The binder covers a largely hydrophobic patch on a Caldivirga protein with a type IV restriction endonuclease Mrr domain, where a helix near the N-terminus meets several strands and loops.

Target sequence: MNVIDALLKLKVNLCDNERCVQRYLASLLGADVNVIINGYEVDVYGVGLAIEVKVNPRPYDGVGQAIALKRVLGISNVWLIHVFLRGYVNLSKHCGDLNLMLKGLDINYAVVSNDGLCLNGVLLK

Starting binder, a 66-residue minibinder: QTIIEELKEALASAAEESGDFTDEEKAAFAEFEAVEKQSGRGSREYREREARLIARGLRLLKRRLQ

Computed backbone of the complex, before any changes:
């Protein structure tokens, strides 16, 4: 099961905080949680995979951390995953802003809510 | 590690678990392979094609989950 499979199966209403989401994703992926590498905490860590998770974030939250995982740690498959557990999100605007910040950086990203999914700038409702 | 590679892996895994590729999925897979060979990945044309393929791949995967 890869990250796309996990995102499609993720049920955000089963979690009430960021740590729960991290553990849920790690369980789906068979990955480790909260691994420290060269002084950087990696939220979800697998073979050639690092995921930064932010719950109810502003569009720029976690971008710097994801860049560090990619550029400083040299991890080949880096994801930034923004998750909205409850409440309203303008998915199109949020995902568009995130896309502008991350395009061209070889970092995969997603926005997940109860109402839809955005993946690398592409909205799925 | 690219999003297209991730889509291909997810579709292949789904086909192994629940049956052979559909004709629509076979066509999508051919397009994924074609875009991987395409140059000019920073161009607007490439990004628009990639976005369409991501949407198509996600729709196909969502269909298998239902």
């Amino acid at each position: 099961m890869n990250v796309i499979d996990a995102l499609l199966k993720l049920k955000v209403n089963l979690c009430d905080n960021e740590r729960c989401v991290q553990r849920y994703l790690a369980s789906l992926l068979g990955a480790d949680v909260n691994v420290i590498i060269n002084g950087y905490e990696v939220d979800v860590y697998g073979v050639g995979l690092a995921i930064e998770v932010k719950v109810n974030p502003r569009p720029y939250d976690g971008v710097g951390q994801a860049i560090a995982l990619k550029r400083v740690l040299g991890i080949s498959n880096v994801w930034l995953i923004h998750v909205f557990l409850r409440g309203y999100v303008n998915l199109s605007k949020h995902c568009g802003d995130l896309n502008l910040m991350l395009k061209g950086l070889d970092i995969n990203y997603a926005v997940v809510s109860n109402d839809g999914l955005c993946l690398n700038g592409v909205l799925l409702k | 590690q690219t999003i297209i590679e991730e889509l291909k892996e997810a579709l292949a895994s789904a086909a192994e678990e629940s049956g052979d590729f559909t004709d629509e999925e076979k066509a999508a897979f051919a397009e994924f392979e074609a875009v991987e060979k395409q140059s000019g990945r920073g161009s607007r044309e490439y990004r628009e094609r990639e976005a369409r393929l991501i949407a198509r791949g996600l729709r196909l995967l969502k269909r298998r989950l239902q």

The binder's first helix lies against the target's Asn2, Ile4, Trp79 and Leu119, while its third covers Leu8, Lys9, Leu119, Val122 and Leu124. Every structure and binding verdict here is computed, not measured. Each step starts from the working design, the best so far, and its swaps stay only if predicted binding improves.

## Step 1: Positions 6, 40 and 41

Which way does affinity move with glutamate 6 to glutamine, glycine 40 to aspartate and arginine 41 to lysine?

Result: Upward, by prediction, so all three carry forward.

Like the glutamate, Gln6 packs against the target's Ile4 and Trp79, hydrogen-bonds to Asn77 and makes a backbone hydrogen bond to Asn2. It trades the side-chain bond to Asn2 for one to Trp79, and the binder's Gln1 gains a bond to target Asn77. Loop positions 40 and 41 make no lasting contact, so Gln6 is the likeliest contributor, though this step does not isolate it.

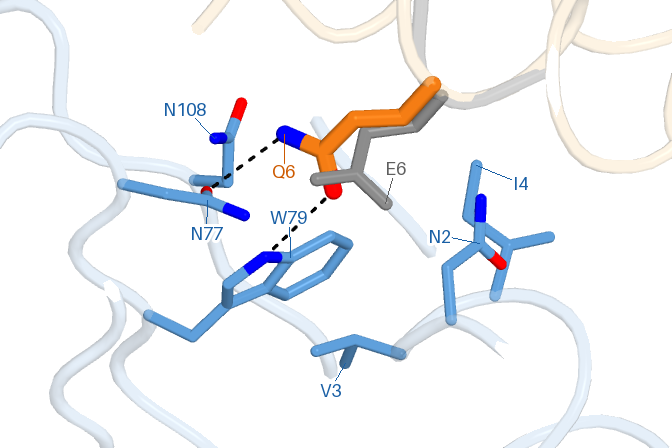
Glutamate 6 to glutamine, with the old side chain gray, the new one orange, and target residues including Asn2, Asn77 and Trp79 blue. In every panel, a dashed line is a polar contact in that particular model; only those that persist from model to model count as bonds in the text.

## Step 2: Positions 7, 54 and 61

What is the effect of leucine 7 to tyrosine, isoleucine 54 to glutamine and leucine 61 to phenylalanine?

Result: Negative, and strongly so in the prediction.

The original side chains rest on the target's Ile4, Val122 and Leu8, respectively. The variant finds no reliable binding position. Bulky rings may crowd the interface, and glutamine may suit valine poorly, but the effects cannot be separated.

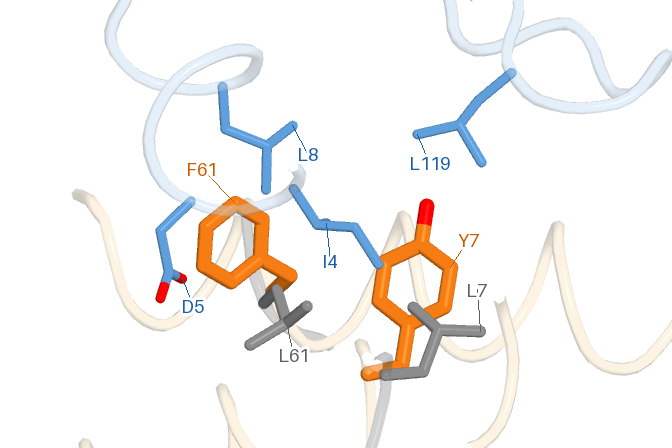
Leucine 7 to tyrosine and leucine 61 to phenylalanine, overlaid on the earlier pose near target Ile4 and Leu8.

## Step 3: Position 6

What happens to binding with glutamine 6 to arginine?

Result: Predicted binding gets much weaker.

No convincing complex emerges. Arginine is longer and positively charged, and probably cannot reproduce glutamine's fit among the target's Ile4, Asn77 and Trp79.

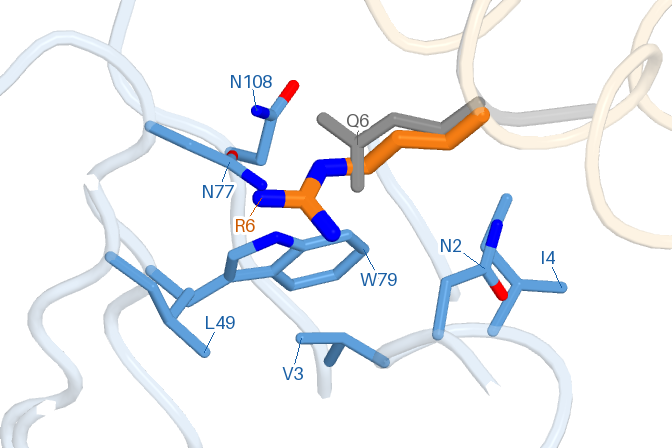
Glutamine 6 to arginine, overlaid on the earlier pose near target Asn2, Asn77 and Trp79.

## Step 4: Position 10

Does alanine 10 to tyrosine make a stronger or weaker binder?

Result: A far weaker one, as modelled.

In the first helix, Ala10 just grazes the target's Asn2 and Asp5. Tyrosine grazes only Asp5, and the binder shifts. Its Leu58 gains contact with target Val122, but its Gln1 loses its hold on target Ser76 and Asn77. The ring may simply need too much room.

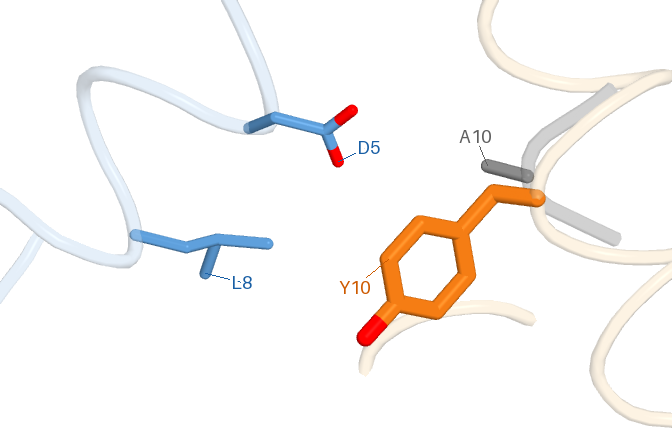
Alanine 10 to tyrosine near target Asp5 and Leu8, with the old binder overlaid on the new pose.

## Step 5: Positions 3 and 58

Imagine the working design with isoleucine 3 to leucine and leucine 58 to methionine. How does its affinity compare?

Result: Much lower, the prediction says.

The binder's Ile3 nestles among the target's Ile4, Trp79, Leu119 and Asn120, while its Leu58 covers target Leu119 and Leu124. Both swaps stay hydrophobic, yet the variant cannot be placed with confidence. Shape may matter at either site.

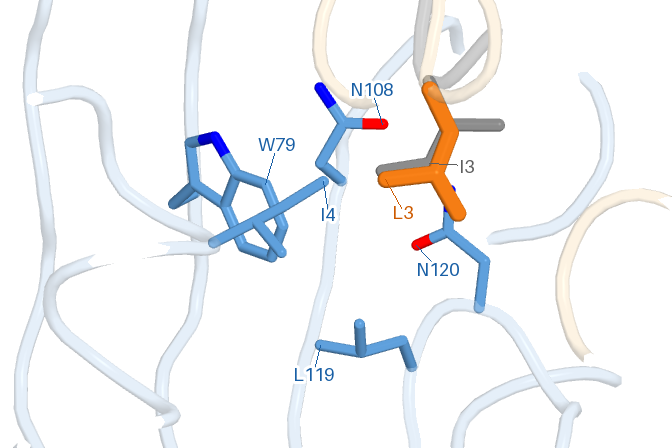
Isoleucine 3 to leucine beside target Ile4, Trp79 and Leu119.

## Step 6: Position 29

Does the binder bind better or worse after phenylalanine 29 to tyrosine?

Result: Better, by prediction, and Tyr29 joins the working design.

This position is in the second helix, and neither ring makes steady contact with the target. The contacts do not explain the gain.

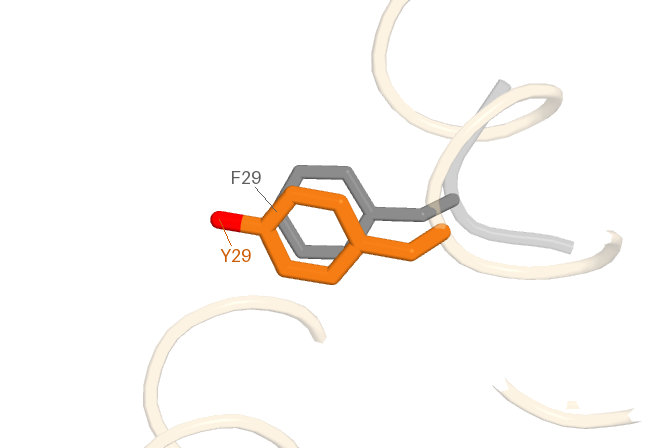
Phenylalanine 29 to tyrosine, with no target residue near enough to draw.

## Step 7: Positions 3 and 6

Which way do isoleucine 3 to valine and glutamine 6 to glutamate shift affinity?

Result: Sharply downward in the model.

Valine, one carbon shorter, keeps the target's Trp79 and Leu119 and picks up Asn108, but loses Ile4 and Asn120. Glu6 retains glutamine's contacts, while the binder's Gln1 loses its hydrogen bonds to target Ser76 and Asn77. Looser packing at position 3 may contribute, as may the added charge.

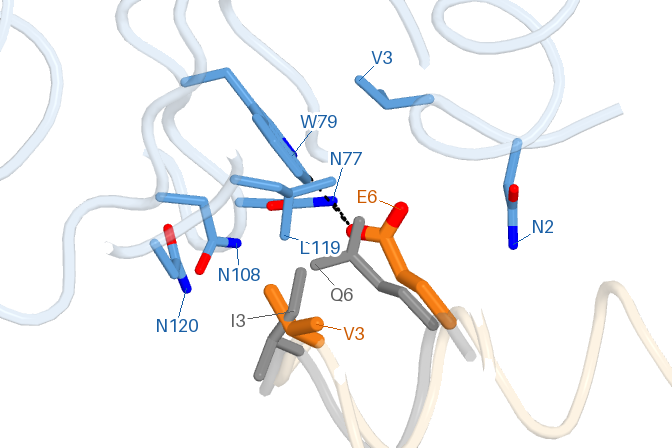
Isoleucine 3 to valine and glutamine 6 to glutamate near target Asn77, Trp79 and Leu119.

## Step 8: Position 9

What is the effect of glutamate 9 to histidine?

Result: Negative for predicted binding.

Both side chains only brush the target's Asn2 from the first helix, so the contacts leave the drop unexplained.

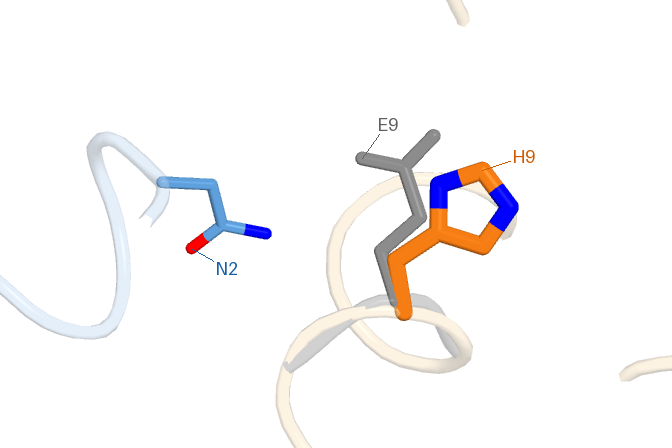
Glutamate 9 to histidine near target Asn2.

## Step 9: Position 9 again

What happens if we go with glutamate 9 to tyrosine?

Result: Computed binding gets weaker.

Tyrosine also just skims the target's Asn2. Both rings tried here remove a negative charge and favor a helix less than glutamate does, which could matter more than any contact.

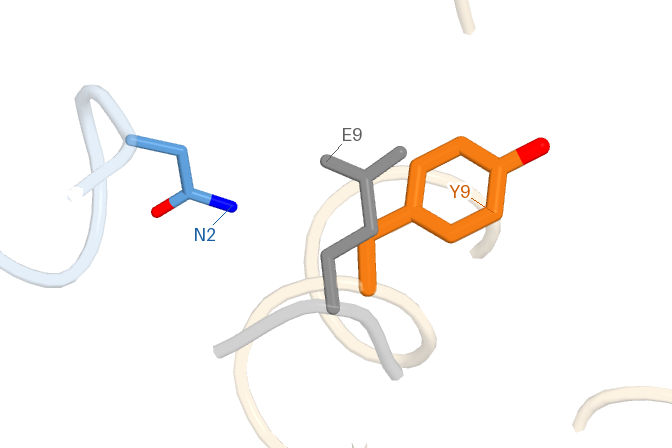
Glutamate 9 to tyrosine near target Asn2.

## Step 10: Position 6

Is the binder stronger or weaker with glutamine 6 to glutamate alone?

Result: Weaker, as predicted affinity goes.

Glu6 regains the side-chain bond to the target's Asn2 but loses the one to Trp79, and the binder's Gln1 loses its bond to target Asn77. This isolates a preference for glutamine, perhaps because a neutral amide is easier to bury. The drop is smaller than in step 7, suggesting that valine adds its own cost there.

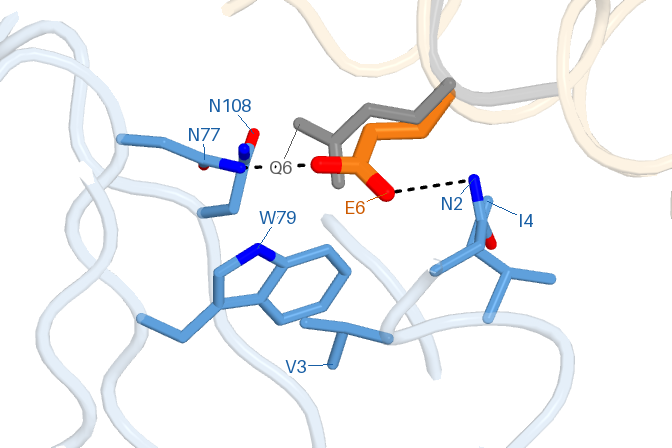
Glutamine 6 to glutamate near target Asn2, Asn77 and Trp79.

## Step 11: Position 29

Picture a version differing only by tyrosine 29 to tryptophan. How does it compare?

Result: Predicted affinity is roughly unchanged, so Tyr29 stays.

Tryptophan has no lasting contact with the target either, and this site seems to tolerate the larger ring.

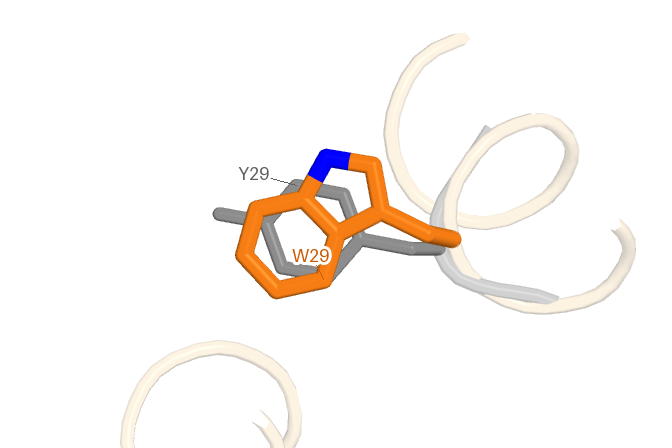
Tyrosine 29 to tryptophan, with no target residue close enough to show.

## Step 12: Positions 3 and 6

Is binding better or worse after isoleucine 3 to glutamine and glutamine 6 to leucine?

Result: Far worse, according to the model.

No dependable pose is found. Position 3 brings a polar group to the target's Ile4, Trp79 and Leu119, while position 6 can no longer make side-chain hydrogen bonds to target Asn77 and Trp79. Either could be responsible.

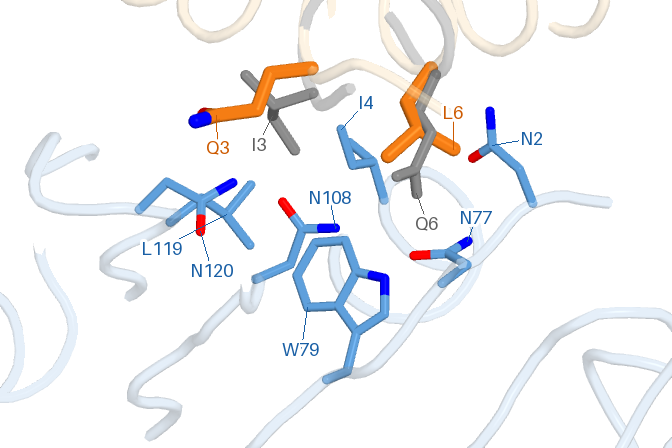
Isoleucine 3 to glutamine and glutamine 6 to leucine near target Ile4, Asn77 and Trp79.

## Step 13: Positions 1, 55 and 62

Where does affinity go with glutamine 1 to histidine, alanine 55 to valine and lysine 62 to tyrosine?

Result: Steeply downward, by prediction.

Beforehand, the binder's Gln1 holds target Ser76 and Asn77, its Ala55 grazes target Val122, and its Lys62 rests on target Leu124. The variant has no trustworthy pose. All three replacements are bulkier or stiffer, but none can be singled out.

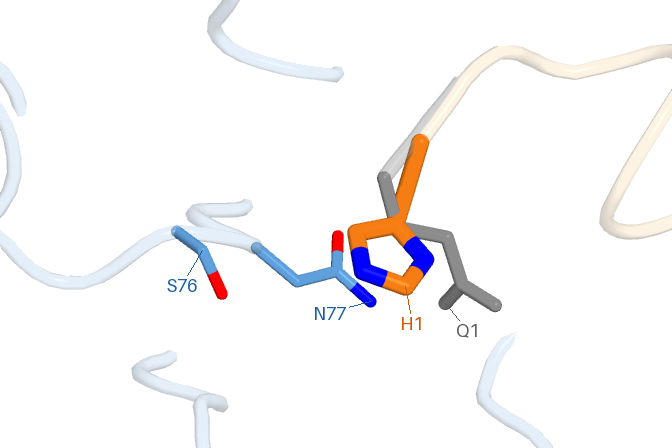
Glutamine 1 to histidine beside target Ser76 and Asn77.

## Step 14: Positions 3 and 65

What is the effect of isoleucine 3 to leucine with leucine 65 to glutamate?

Result: Strongly negative, as computed.

The model cannot settle on a complex. The binder's Leu65 ordinarily packs against target Leu8 and Lys9. Glutamate might pair with the lysine, but would cover the leucine poorly. The changed branching at position 3 is also a suspect.

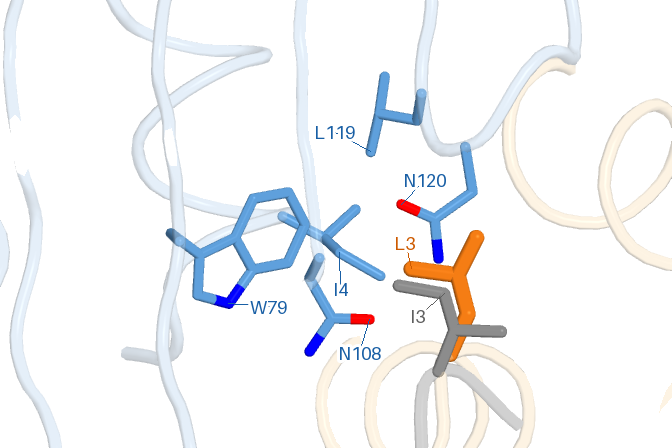
Isoleucine 3 to leucine among target Ile4, Trp79, Leu119 and Asn120.

## Step 15: Positions 1, 6 and 61

What happens with glutamine 1 to asparagine, glutamine 6 to threonine and leucine 61 to valine?

Result: Modelled binding gets much weaker.

All three side chains shorten. The binder's Asn1 only skims target Ser76, Asn77 and Asn108. Thr6 keeps the target's Asn2 and Ile4 but loses Asn77 and Trp79. The binder's Val61 still meets target Leu8, now joined by its Lys62. Lost reach at positions 1 and 6 is a plausible cause.

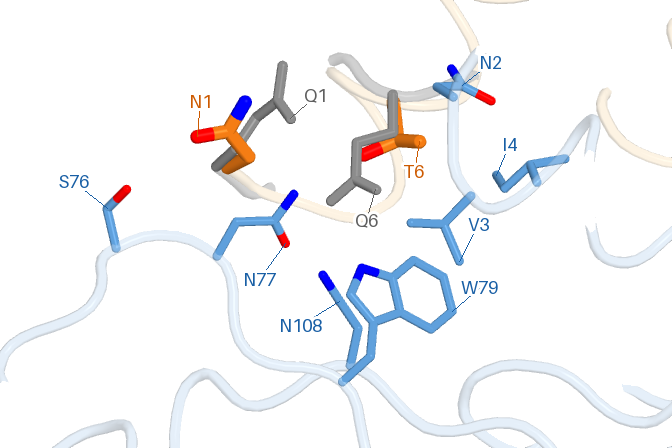
Glutamine 1 to asparagine and glutamine 6 to threonine near target Ser76, Asn77 and Trp79.

## Step 16: Position 3

Does isoleucine 3 to histidine give a stronger or weaker binder?

Result: Much weaker, the model predicts.

This swap alone leaves no credible pose. A flat, polar ring probably cannot replace isoleucine's hydrophobic packing against the target's Ile4, Trp79 and Leu119.

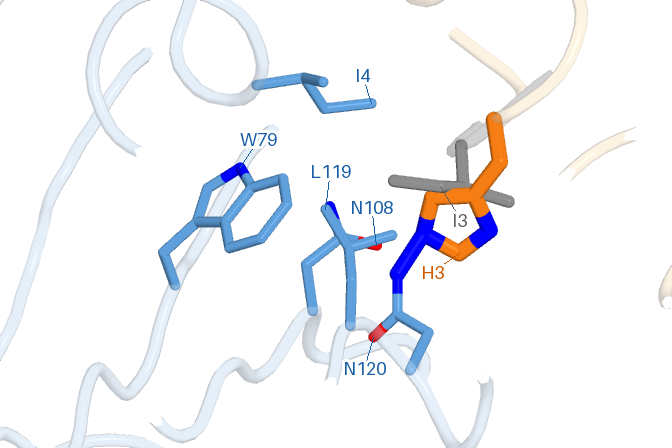
Isoleucine 3 to histidine beside target Ile4, Trp79 and Leu119.

## Step 17: Positions 1 and 62

Imagine making glutamine 1 to methionine and lysine 62 to arginine. How does affinity compare?

Result: Predicted affinity is higher, and both swaps are kept.

Met1 retains the backbone bond to the target's Ser76 and the packing against Asn77. It gives up the hydrogen bond to Asn77 but gains a backbone bond to Asn108. Arg62 still lies on target Leu124, and its long, donor-rich side chain adds a bond to the backbone of target Lys125. Either swap could supply the gain.

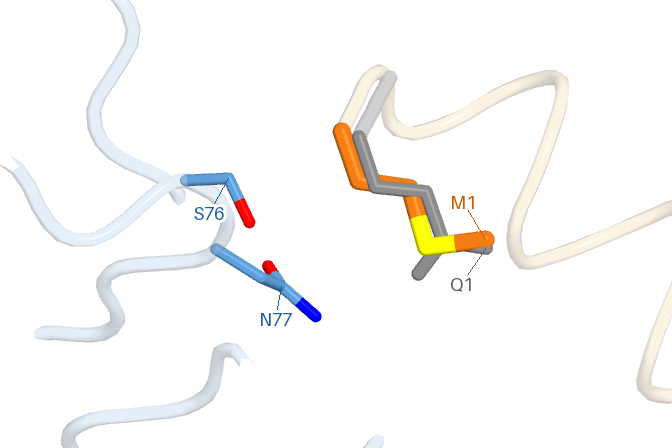
Glutamine 1 to methionine beside target Ser76 and Asn77.

## Step 18: Positions 3, 45 and 55

Is binding better or worse after isoleucine 3 to leucine, glutamate 45 to arginine and alanine 55 to aspartate?

Result: Far worse, by prediction.

No reliable complex appears. The binder's Glu45 has no steady target contact to lose, while Asp55 would put a charge near target Val122. Every variant carrying Leu3 loses its pose, though that swap is never tried alone.

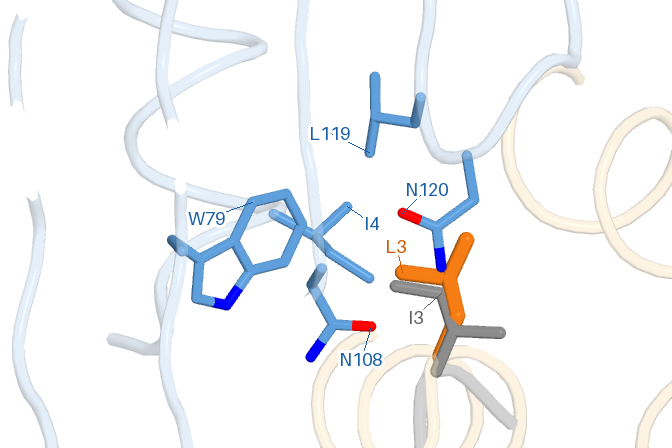
Isoleucine 3 to leucine near target Trp79, Leu119 and Asn120.

## What this target wants

The best design comes from step 17, with a confidently modelled interface and far better predicted binding than the start. It carries Met1, Gln6, Tyr29, Asp40, Lys41 and Arg62.

Final sequence: MTIIEQLKEALASAAEESGDFTDEEKAAYAEFEAVEKQSDKGSREYREREARLIARGLRLLRRRLQ

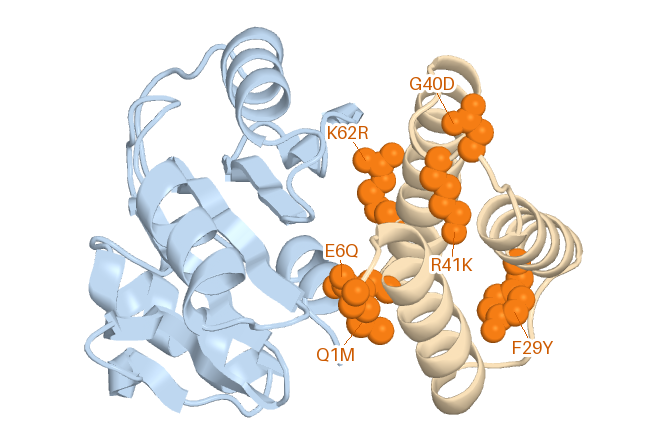
The final complex, with the target pale blue, the binder pale orange and side chains that differ from the start as orange spheres.

The predictions favor isoleucine at binder position 3, fitted among the target's Ile4, Trp79 and Leu119. At position 6 they favor glutamine, a neutral side chain that can hydrogen-bond to target Asn77 and Trp79. Flexible Met1 and Arg62 are favored as a pair, securing the edges at target Ser76 and Lys125.

The binder's Leu7, Ile54, Leu58, Leu61 and Leu65 cover the remaining hydrophobic surface and look best left aliphatic, although each is changed only alongside other swaps. Away from the interface, tyrosine or tryptophan suits position 29 for reasons the contacts do not reveal.

The predictions argue against polar or reshaped side chains at position 3, charge at position 6, and aromatic rings in place of Glu9 or Ala10.